# Reshaping a nanobody against a Streptomyces SsgA family regulator

The starting design is a 114-residue nanobody that sits across several strands and neighbouring loops of its target, an SsgA family sporulation and cell division regulator from Streptomyces.

Target sequence: MSQHLTPVLRAVTAVVSVPDRRGAPLPARLRYDPADPYAVRLSLGRPGTGPVDWVFARDLLAEGLRRPAGEGDVLVFPRHGCLPDTLRIVLRRPGAGAALVELPASETERFLRDTWELVPPGTEAAHAGIESGLARLTARRD

Starting nanobody: QVQLVESGGGLVQVGGSLRLSCVVSGSISSIWAMGWYRQAPGKRREMVADIFVGGITNYAGSVKGRFTISRDNAKKTSYLQMNNVKPEDTGVYYCRLYTSGEYWGQGTQVTVSS

This is the structural model for those sequences.
Amino acid sequence: MSQHLTPVLRAVTAVVSVPDRRGAPLPARLRYDPADPYAVRLSLGRPGTGPVDWVFARDLLAEGLRRPAGEGDVLVFPRHGCLPDTLRIVLRRPGAGAALVELPASETERFLRDTWELVPPGTEAAHAGIESGLARLTARRD
Amino acid sequence: QVQLVESGGGLVQVGGSLRLSCVVSGSISSIWAMGWYRQAPGKRREMVADIFVGGITNYAGSVKGRFTISRDNAKKTSYLQMNNVKPEDTGVYYCRLYTSGEYWGQGTQVTVSS
């Protein structure tokens, strides 16, 4: 059965640092779309500004909350006792350097739990696979 | 096996300077970040500074402007330059390493005296 599932969205305040610049608060959003069930999207800054979106694995974000984890241009570092509610994400761009993004760890954990409630781990293929894609195409009538 | 060896701790006068070093030994793939943390007697361990791949640094407010973290990738070494030290900087300083895991050194004592 295919249905219209509302993406999970959580607005947070990030602190963003780049080399030689003090960290500054920015609005941020975490988004999970069940139609792209393996991925999460982190948007930094005001909506509609160009290449401020980062798409990476949901499982990478989950692992990074428990222990340091990395995939491609994204590194995620867990909270620890010295920084109890801070998750740190390093985002790297080829030739453009890196940014450090500090997010509330508790808000990120709630976001992930909401995504797991919507699309449980291990069931992602049913939402994005050939089996589900055909059902969504035939069921979507506007 | 990954090991962290701190050095450079000791006694320093108020207003003085001290440089801590932390060398990573053993088999590792890549260093994602290195850091320095400290613990004063009777207090919780607190972050002092981290340096991430790409050169981004992160400092505790209490040390900003006085301490500088750096790293030498070829030597697999992190440095903490402590300038204009204060009595509240006294404590055990721990090196921290982030790779595909996380590791701590044994700590080195820094004592600031008047």

Every structure and binding outcome here is a computer prediction, not a measurement. Residues are numbered sequentially along each chain, without an antibody numbering scheme.

All three of the nanobody's binding loops take part. In CDR1, W32 and A33 meet the surface around target F77. In CDR2, D50 pairs with target R88, while F52 and I56 cover largely nonpolar ground around target L100. CDR3 reaches target P68, F77, H80 and R88, and framework residues Y37 and R45 rest against the target loop carrying H80 and C82.

Each candidate carries one or more swaps in the nanobody and is compared with the working design, the best one so far.

## CDR2 at the target's arginines

The swap D50→Y is predicted to diminish binding sharply. Aspartate forms a salt bridge with target R88, and with tyrosine the nanobody has no reliable placement. A bulky, neutral ring probably cannot stand in for a compact negative charge beside this arginine.

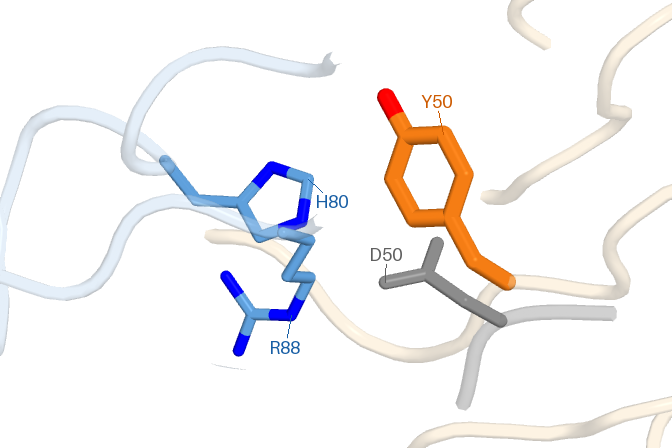
D50→Y near target H80 and R88, with the old side chain in gray, the new one in orange and target residues in blue. Here and below, any dashes link polar atoms that lie close in one sampled model; only those that persist from model to model count as bonds in the text.

Combining D50→A with V53→W also greatly diminishes predicted binding. Alanine removes the charge facing target R88, while tryptophan puts a large ring where valine rests against target R92. The modelled complex becomes uncertain, and either swap could be responsible.

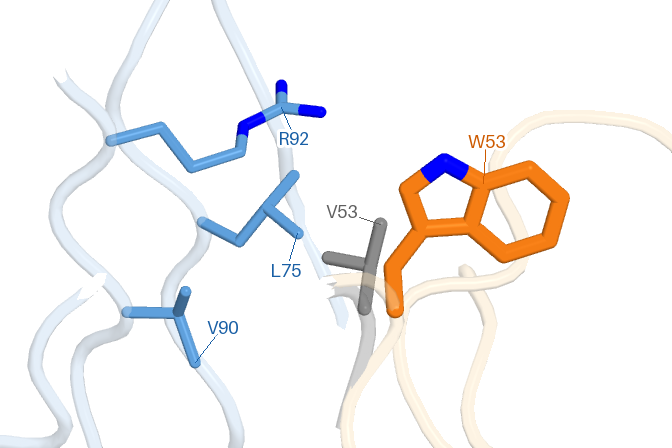
V53→W laid onto the earlier design's pose, with target L75, V90 and R92.

## Around target P68

A candidate with G101→T and E102→L is predicted to diminish binding severely. Binder G101 grazes target P68, and binder E102 lies against it. No trustworthy arrangement emerges after the swaps. CDR3 may need glycine's backbone freedom or glutamate's polarity, but this pair cannot separate the two.

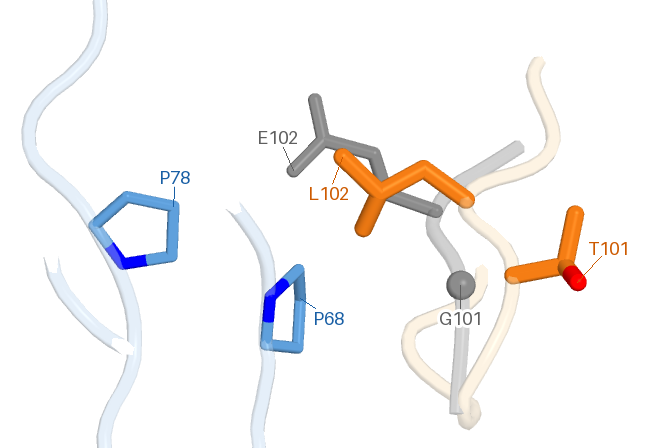
Binder swaps G101→T and E102→L beside target P68 and P78.

With W32→F, predicted binding diminishes. Tryptophan spans target P68, A69, G70, L75 and F77, whereas phenylalanine keeps only L75 and F77. Binder E102 also loses its contact with target P68. The smaller ring appears to leave too much of this broad patch uncovered.

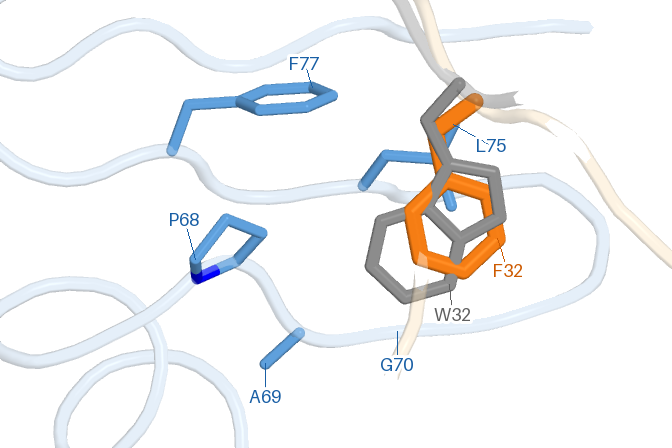
W32→F against target P68, A69, G70, L75 and F77.

## CDR2 over target L100

Making I56→A is predicted to diminish binding by a wide margin. Isoleucine nestles among target P19, A98, A99 and L100, and the alanine candidate cannot be positioned with confidence. A lone methyl group likely buries too little of that nonpolar surface.

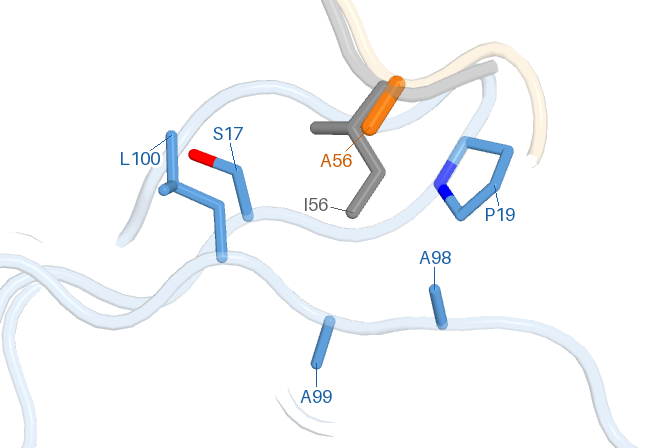
I56→A laid onto the earlier design's pose, with target S17, P19, A98, A99 and L100.

The swap N58→T is predicted to boost binding, and it enters the working design. Asparagine lies against target L100, while threonine only brushes L100 and R88. Nearby, binder I56 gains contact with target S17. The short, branched threonine may let the loop settle differently, since its own contacts do not explain the gain.

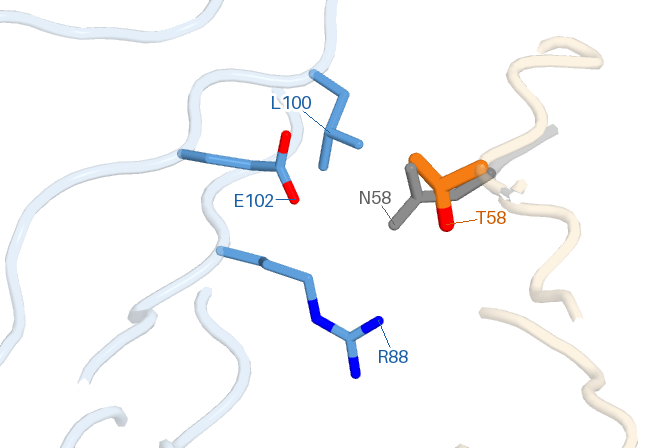
N58→T near target R88, L100 and E102.

Together, T58→R and S100→R leave predicted binding about the same, so neither is kept. Binder R58 leans on target L100 and forms a salt bridge with target E102. Meanwhile, binder position 100 trades a backbone hydrogen bond with target R67 for a glancing contact with target G70. A gain and a loss may cancel, or both may matter little.

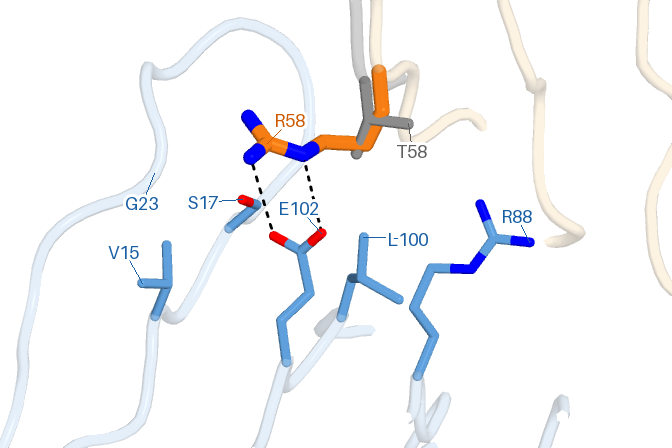
T58→R with nearby target residues including R88, L100 and E102.

## The rim of the interface

Predicted binding is essentially unchanged by S29→G. Neither residue at this CDR1 position makes lasting contact with the target, which fits the neutral result. The working design keeps serine.

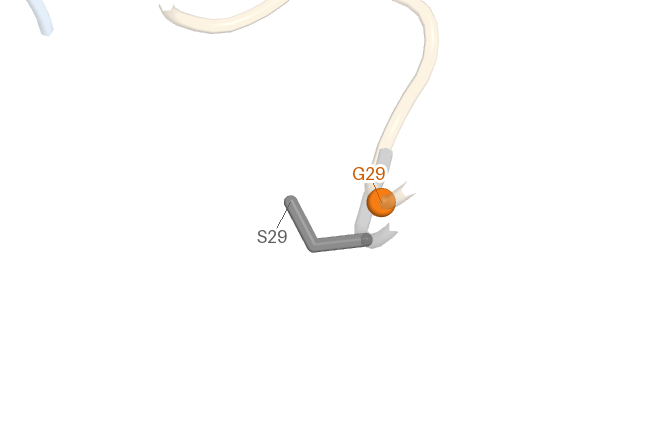
S29→G, with no target residue close enough to be drawn.

Pairing G55→I with S100→W is predicted to diminish binding strongly. Binder G55 skims target P19, and binder S100 has its backbone hydrogen bond with target R67. Both swaps add considerable bulk, so crowding or a distorted loop is plausible, but the candidate yields no dependable structure to check.

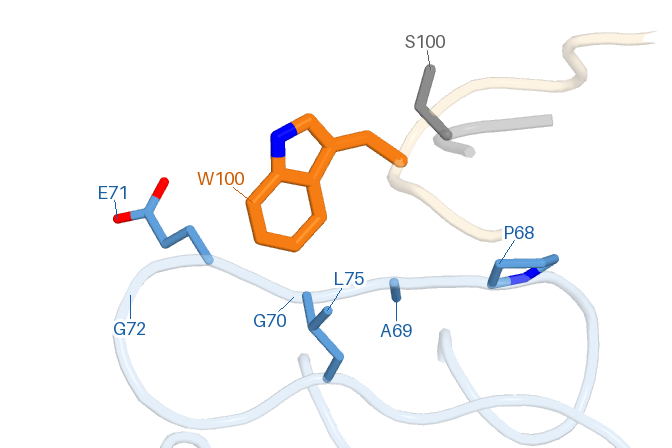
S100→W beside the target stretch from P68 to G72, along with L75.

## The target's nonpolar patches and their neighbours

The combination of W32→Y and T58→N markedly diminishes predicted binding. Tyrosine retains target P68, A69, L75 and F77 but loses G70. Asparagine hydrogen-bonds to target R88 and rests on target L100, yet it also undoes the earlier favourable swap. Both changes may contribute, even though the new contacts look reasonable.

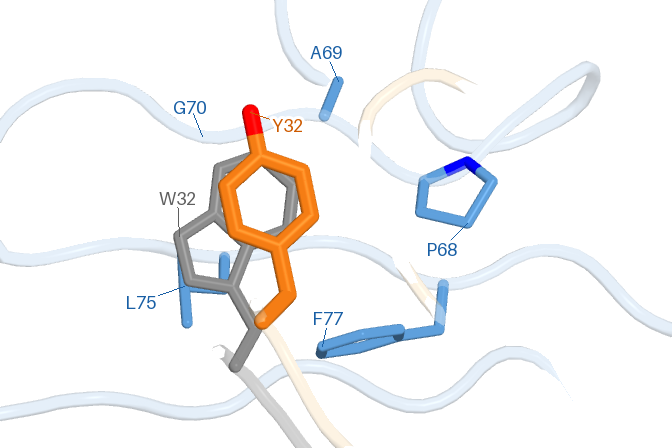
W32→Y against target P68, A69, G70, L75 and F77.

When I56→Y accompanies R96→N, binding is predicted to diminish steeply. In the working design, I56 touches target S17 through P19 and A98 through L100, while R96 hydrogen-bonds to target H80. The candidate's placement is unresolved. A rigid ring may fit poorly between those target segments, or asparagine may be too short to reach the histidine.

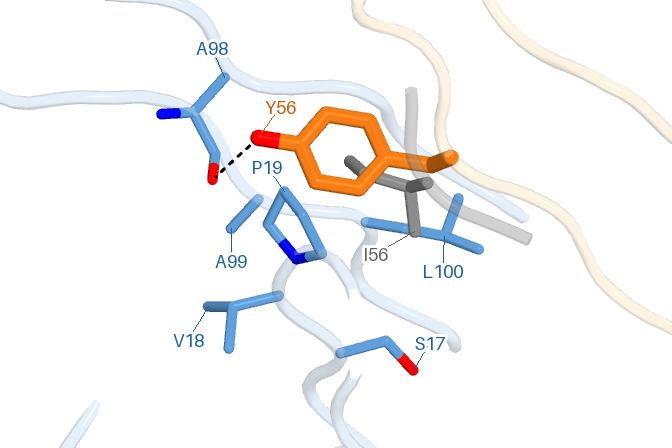
I56→Y among target S17, V18, P19, A98, A99 and L100.

Swapping I56→V along with Y98→R is likewise predicted to diminish binding greatly. Valine shortens the side chain between those same segments. Arginine replaces a tyrosine that contacts target P68 and F77 and hydrogen-bonds to target R88. Bringing a positive charge near R88 could cause repulsion, though no convincing complex is available to show it.

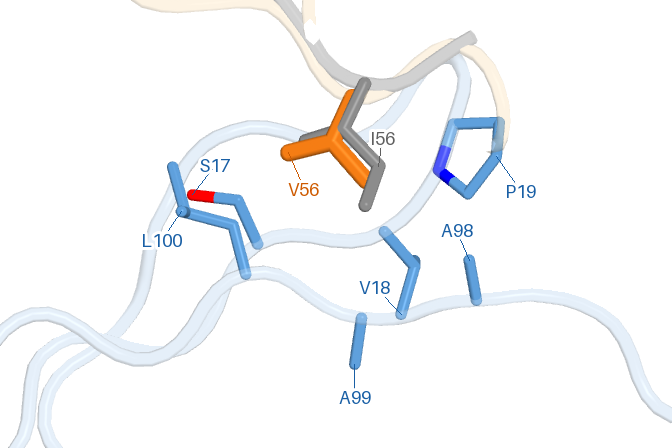
I56→V laid onto the earlier design's pose, with target S17 to P19 and A98 to L100.

The candidate carrying I56→M and G101→S is predicted to boost binding, and both swaps are carried forward. Methionine keeps target V18, P19, A98, A99 and L100, giving up S17 and reaching V90. Serine loses glycine's faint contact with target P68. Elsewhere, binder M47 gains target L83, and binder V53 eases off target R92.

Methionine's longer, flexible side chain plausibly suits this nonpolar surface, but serine could also affect the shape of CDR3, so neither gets sole credit.

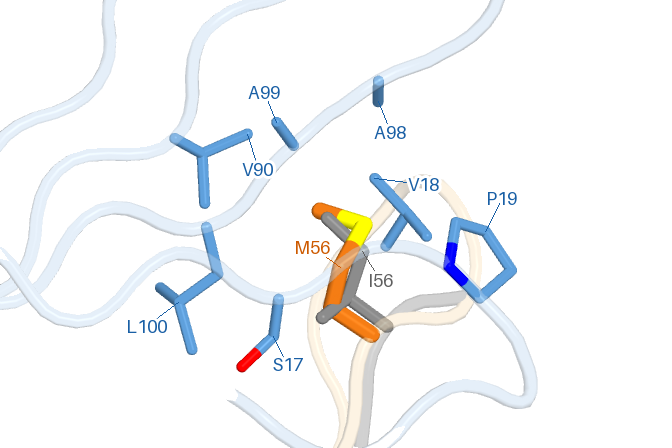
I56→M among target residues including V18, P19, V90 and L100.

## CDR2 around target R88

On its own, T58→N is predicted to diminish binding substantially. Threonine lightly touches target R88, L100 and E102, whereas asparagine makes a hydrogen bond to R88. These contacts do not account for the loss, but the direction agrees with the earlier comparison of the two residues. An added hydrogen bond does not guarantee a better design.

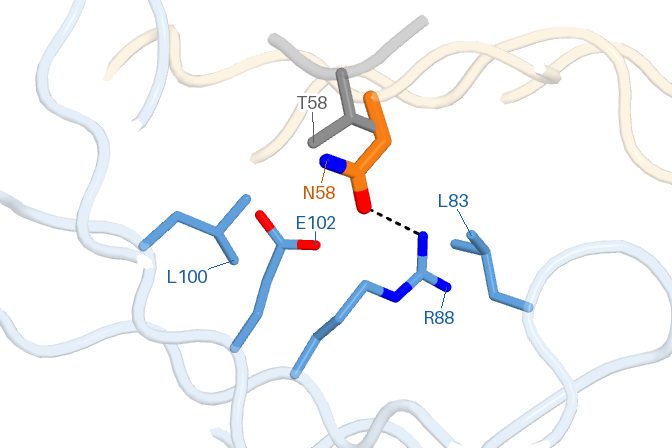
T58→N near target L83, R88, L100 and E102.

With F52→Y and T58→S, predicted binding holds roughly steady, and the working design stays as it is. Tyrosine preserves phenylalanine's contacts with target F77, R88, V90 and L100 and adds a hydrogen bond to R88. Serine only grazes target L100 and E102, while binder M47 shifts from target L83 to H80. These conservative swaps seem to preserve the packing that matters.

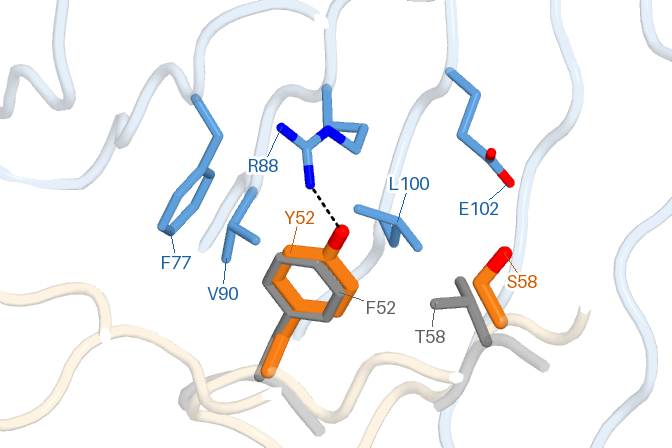
F52→Y and T58→S with target F77, R88, V90, L100 and E102.

Introducing D50→Y with V53→A is predicted to diminish binding heavily. The swaps remove the salt bridge to target R88 and trim a valine that now just skims target L75, V90, R92 and A98. No credible binding arrangement remains. Given its earlier result alone, D50→Y is probably enough to explain the loss.

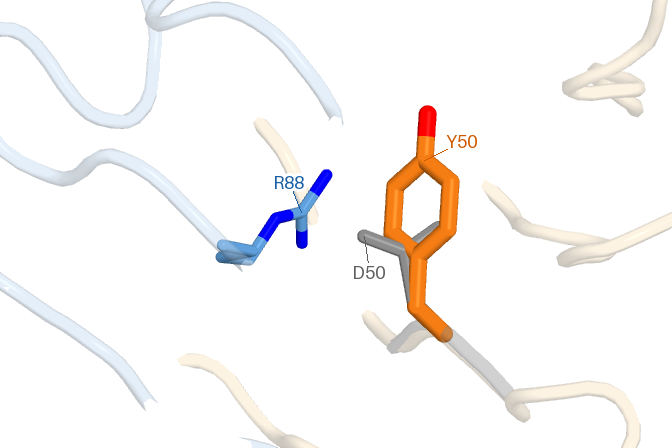
D50→Y laid onto the earlier design's pose, beside target R88.

## CDR3 and CDR1 along target G70, F77 and H80

The pair Y98→D and S100→R is predicted to boost binding, and both join the working design. Binder Y98 lies against target P68 and F77, and aspartate keeps only F77. At binder position 100, a slight touch on target P68 gives way to a hydrogen bond with the backbone of target G70.

A negative charge may suit the neighbourhood of target R88, although no salt bridge from D98 is seen. S100→R brought no net gain when paired with T58→R, so its value may depend on its surroundings, and the credit here belongs to the pair.

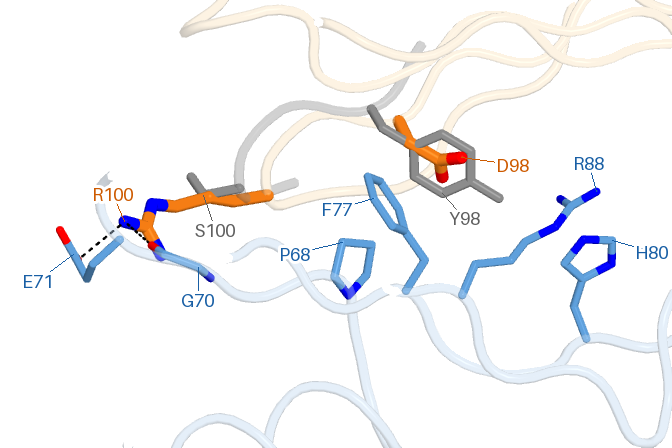
Y98→D and S100→R with target P68, G70, E71, F77, H80 and R88.

Applying A33→G and R96→L sharply diminishes predicted binding, and neither is retained. Glycine loses alanine's contact with target F77. Leucine still touches target H80, as arginine does, but binder Y37 loses its hydrogen bond to that histidine. The missing methyl group, the altered surroundings of H80, or both could be responsible.

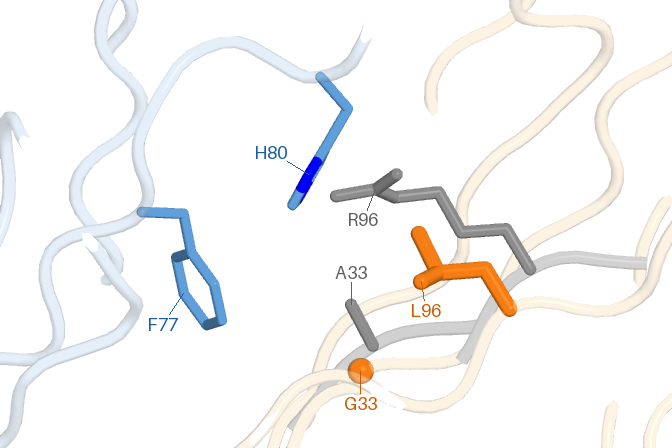
A33→G and R96→L beside target F77 and H80.

## The whole interface

The best design overall carries I56→M, N58→T, Y98→D, S100→R and G101→S. Together, these swaps are predicted to boost binding greatly over the starting nanobody, and the interface is modelled with confidence.

Final nanobody: QVQLVESGGGLVQVGGSLRLSCVVSGSISSIWAMGWYRQAPGKRREMVADIFVGGMTTYAGSVKGRFTISRDNAKKTSYLQMNNVKPEDTGVYYCRLDTRSEYWGQGTQVTVSS

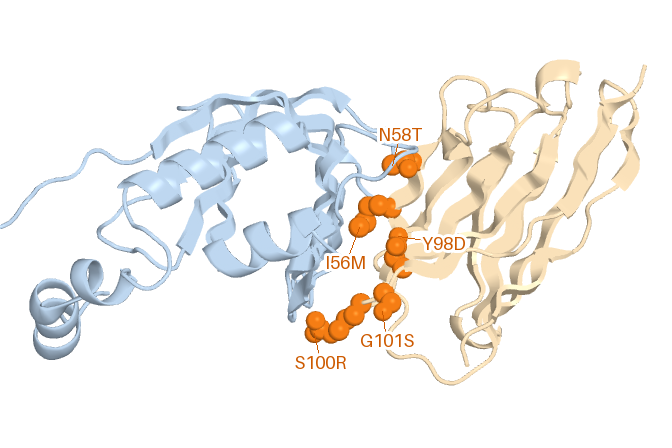
The whole final complex, with the target in pale blue, the binder in pale orange and side chains that differ from the start as orange spheres.

The predictions favor a binder that covers the target's nonpolar surfaces and offers target R88 a negative partner. On the binder, that means a broad tryptophan at 32, aspartate at 50, an aromatic ring at 52 and a sizeable, non-aromatic hydrophobic side chain at 56, with methionine faring best alongside S101. Binder A33 adds cover on target F77, while Y37 and R96 meet target H80.

Around that core, the predictions prefer threonine to asparagine at binder position 58, where threonine hydrogen-bonds to target R88 in the final model. They also favor D98 and R100 together in CDR3.

The clearest things to avoid in the binder are tyrosine at 50, phenylalanine at 32, alanine at 56 and asparagine at 58. Evidence from paired swaps is less direct, but it also cautions against replacing R96, placing a positive charge at 98, or adding bulky hydrophobic side chains at rim positions 53, 55, 100 and 102.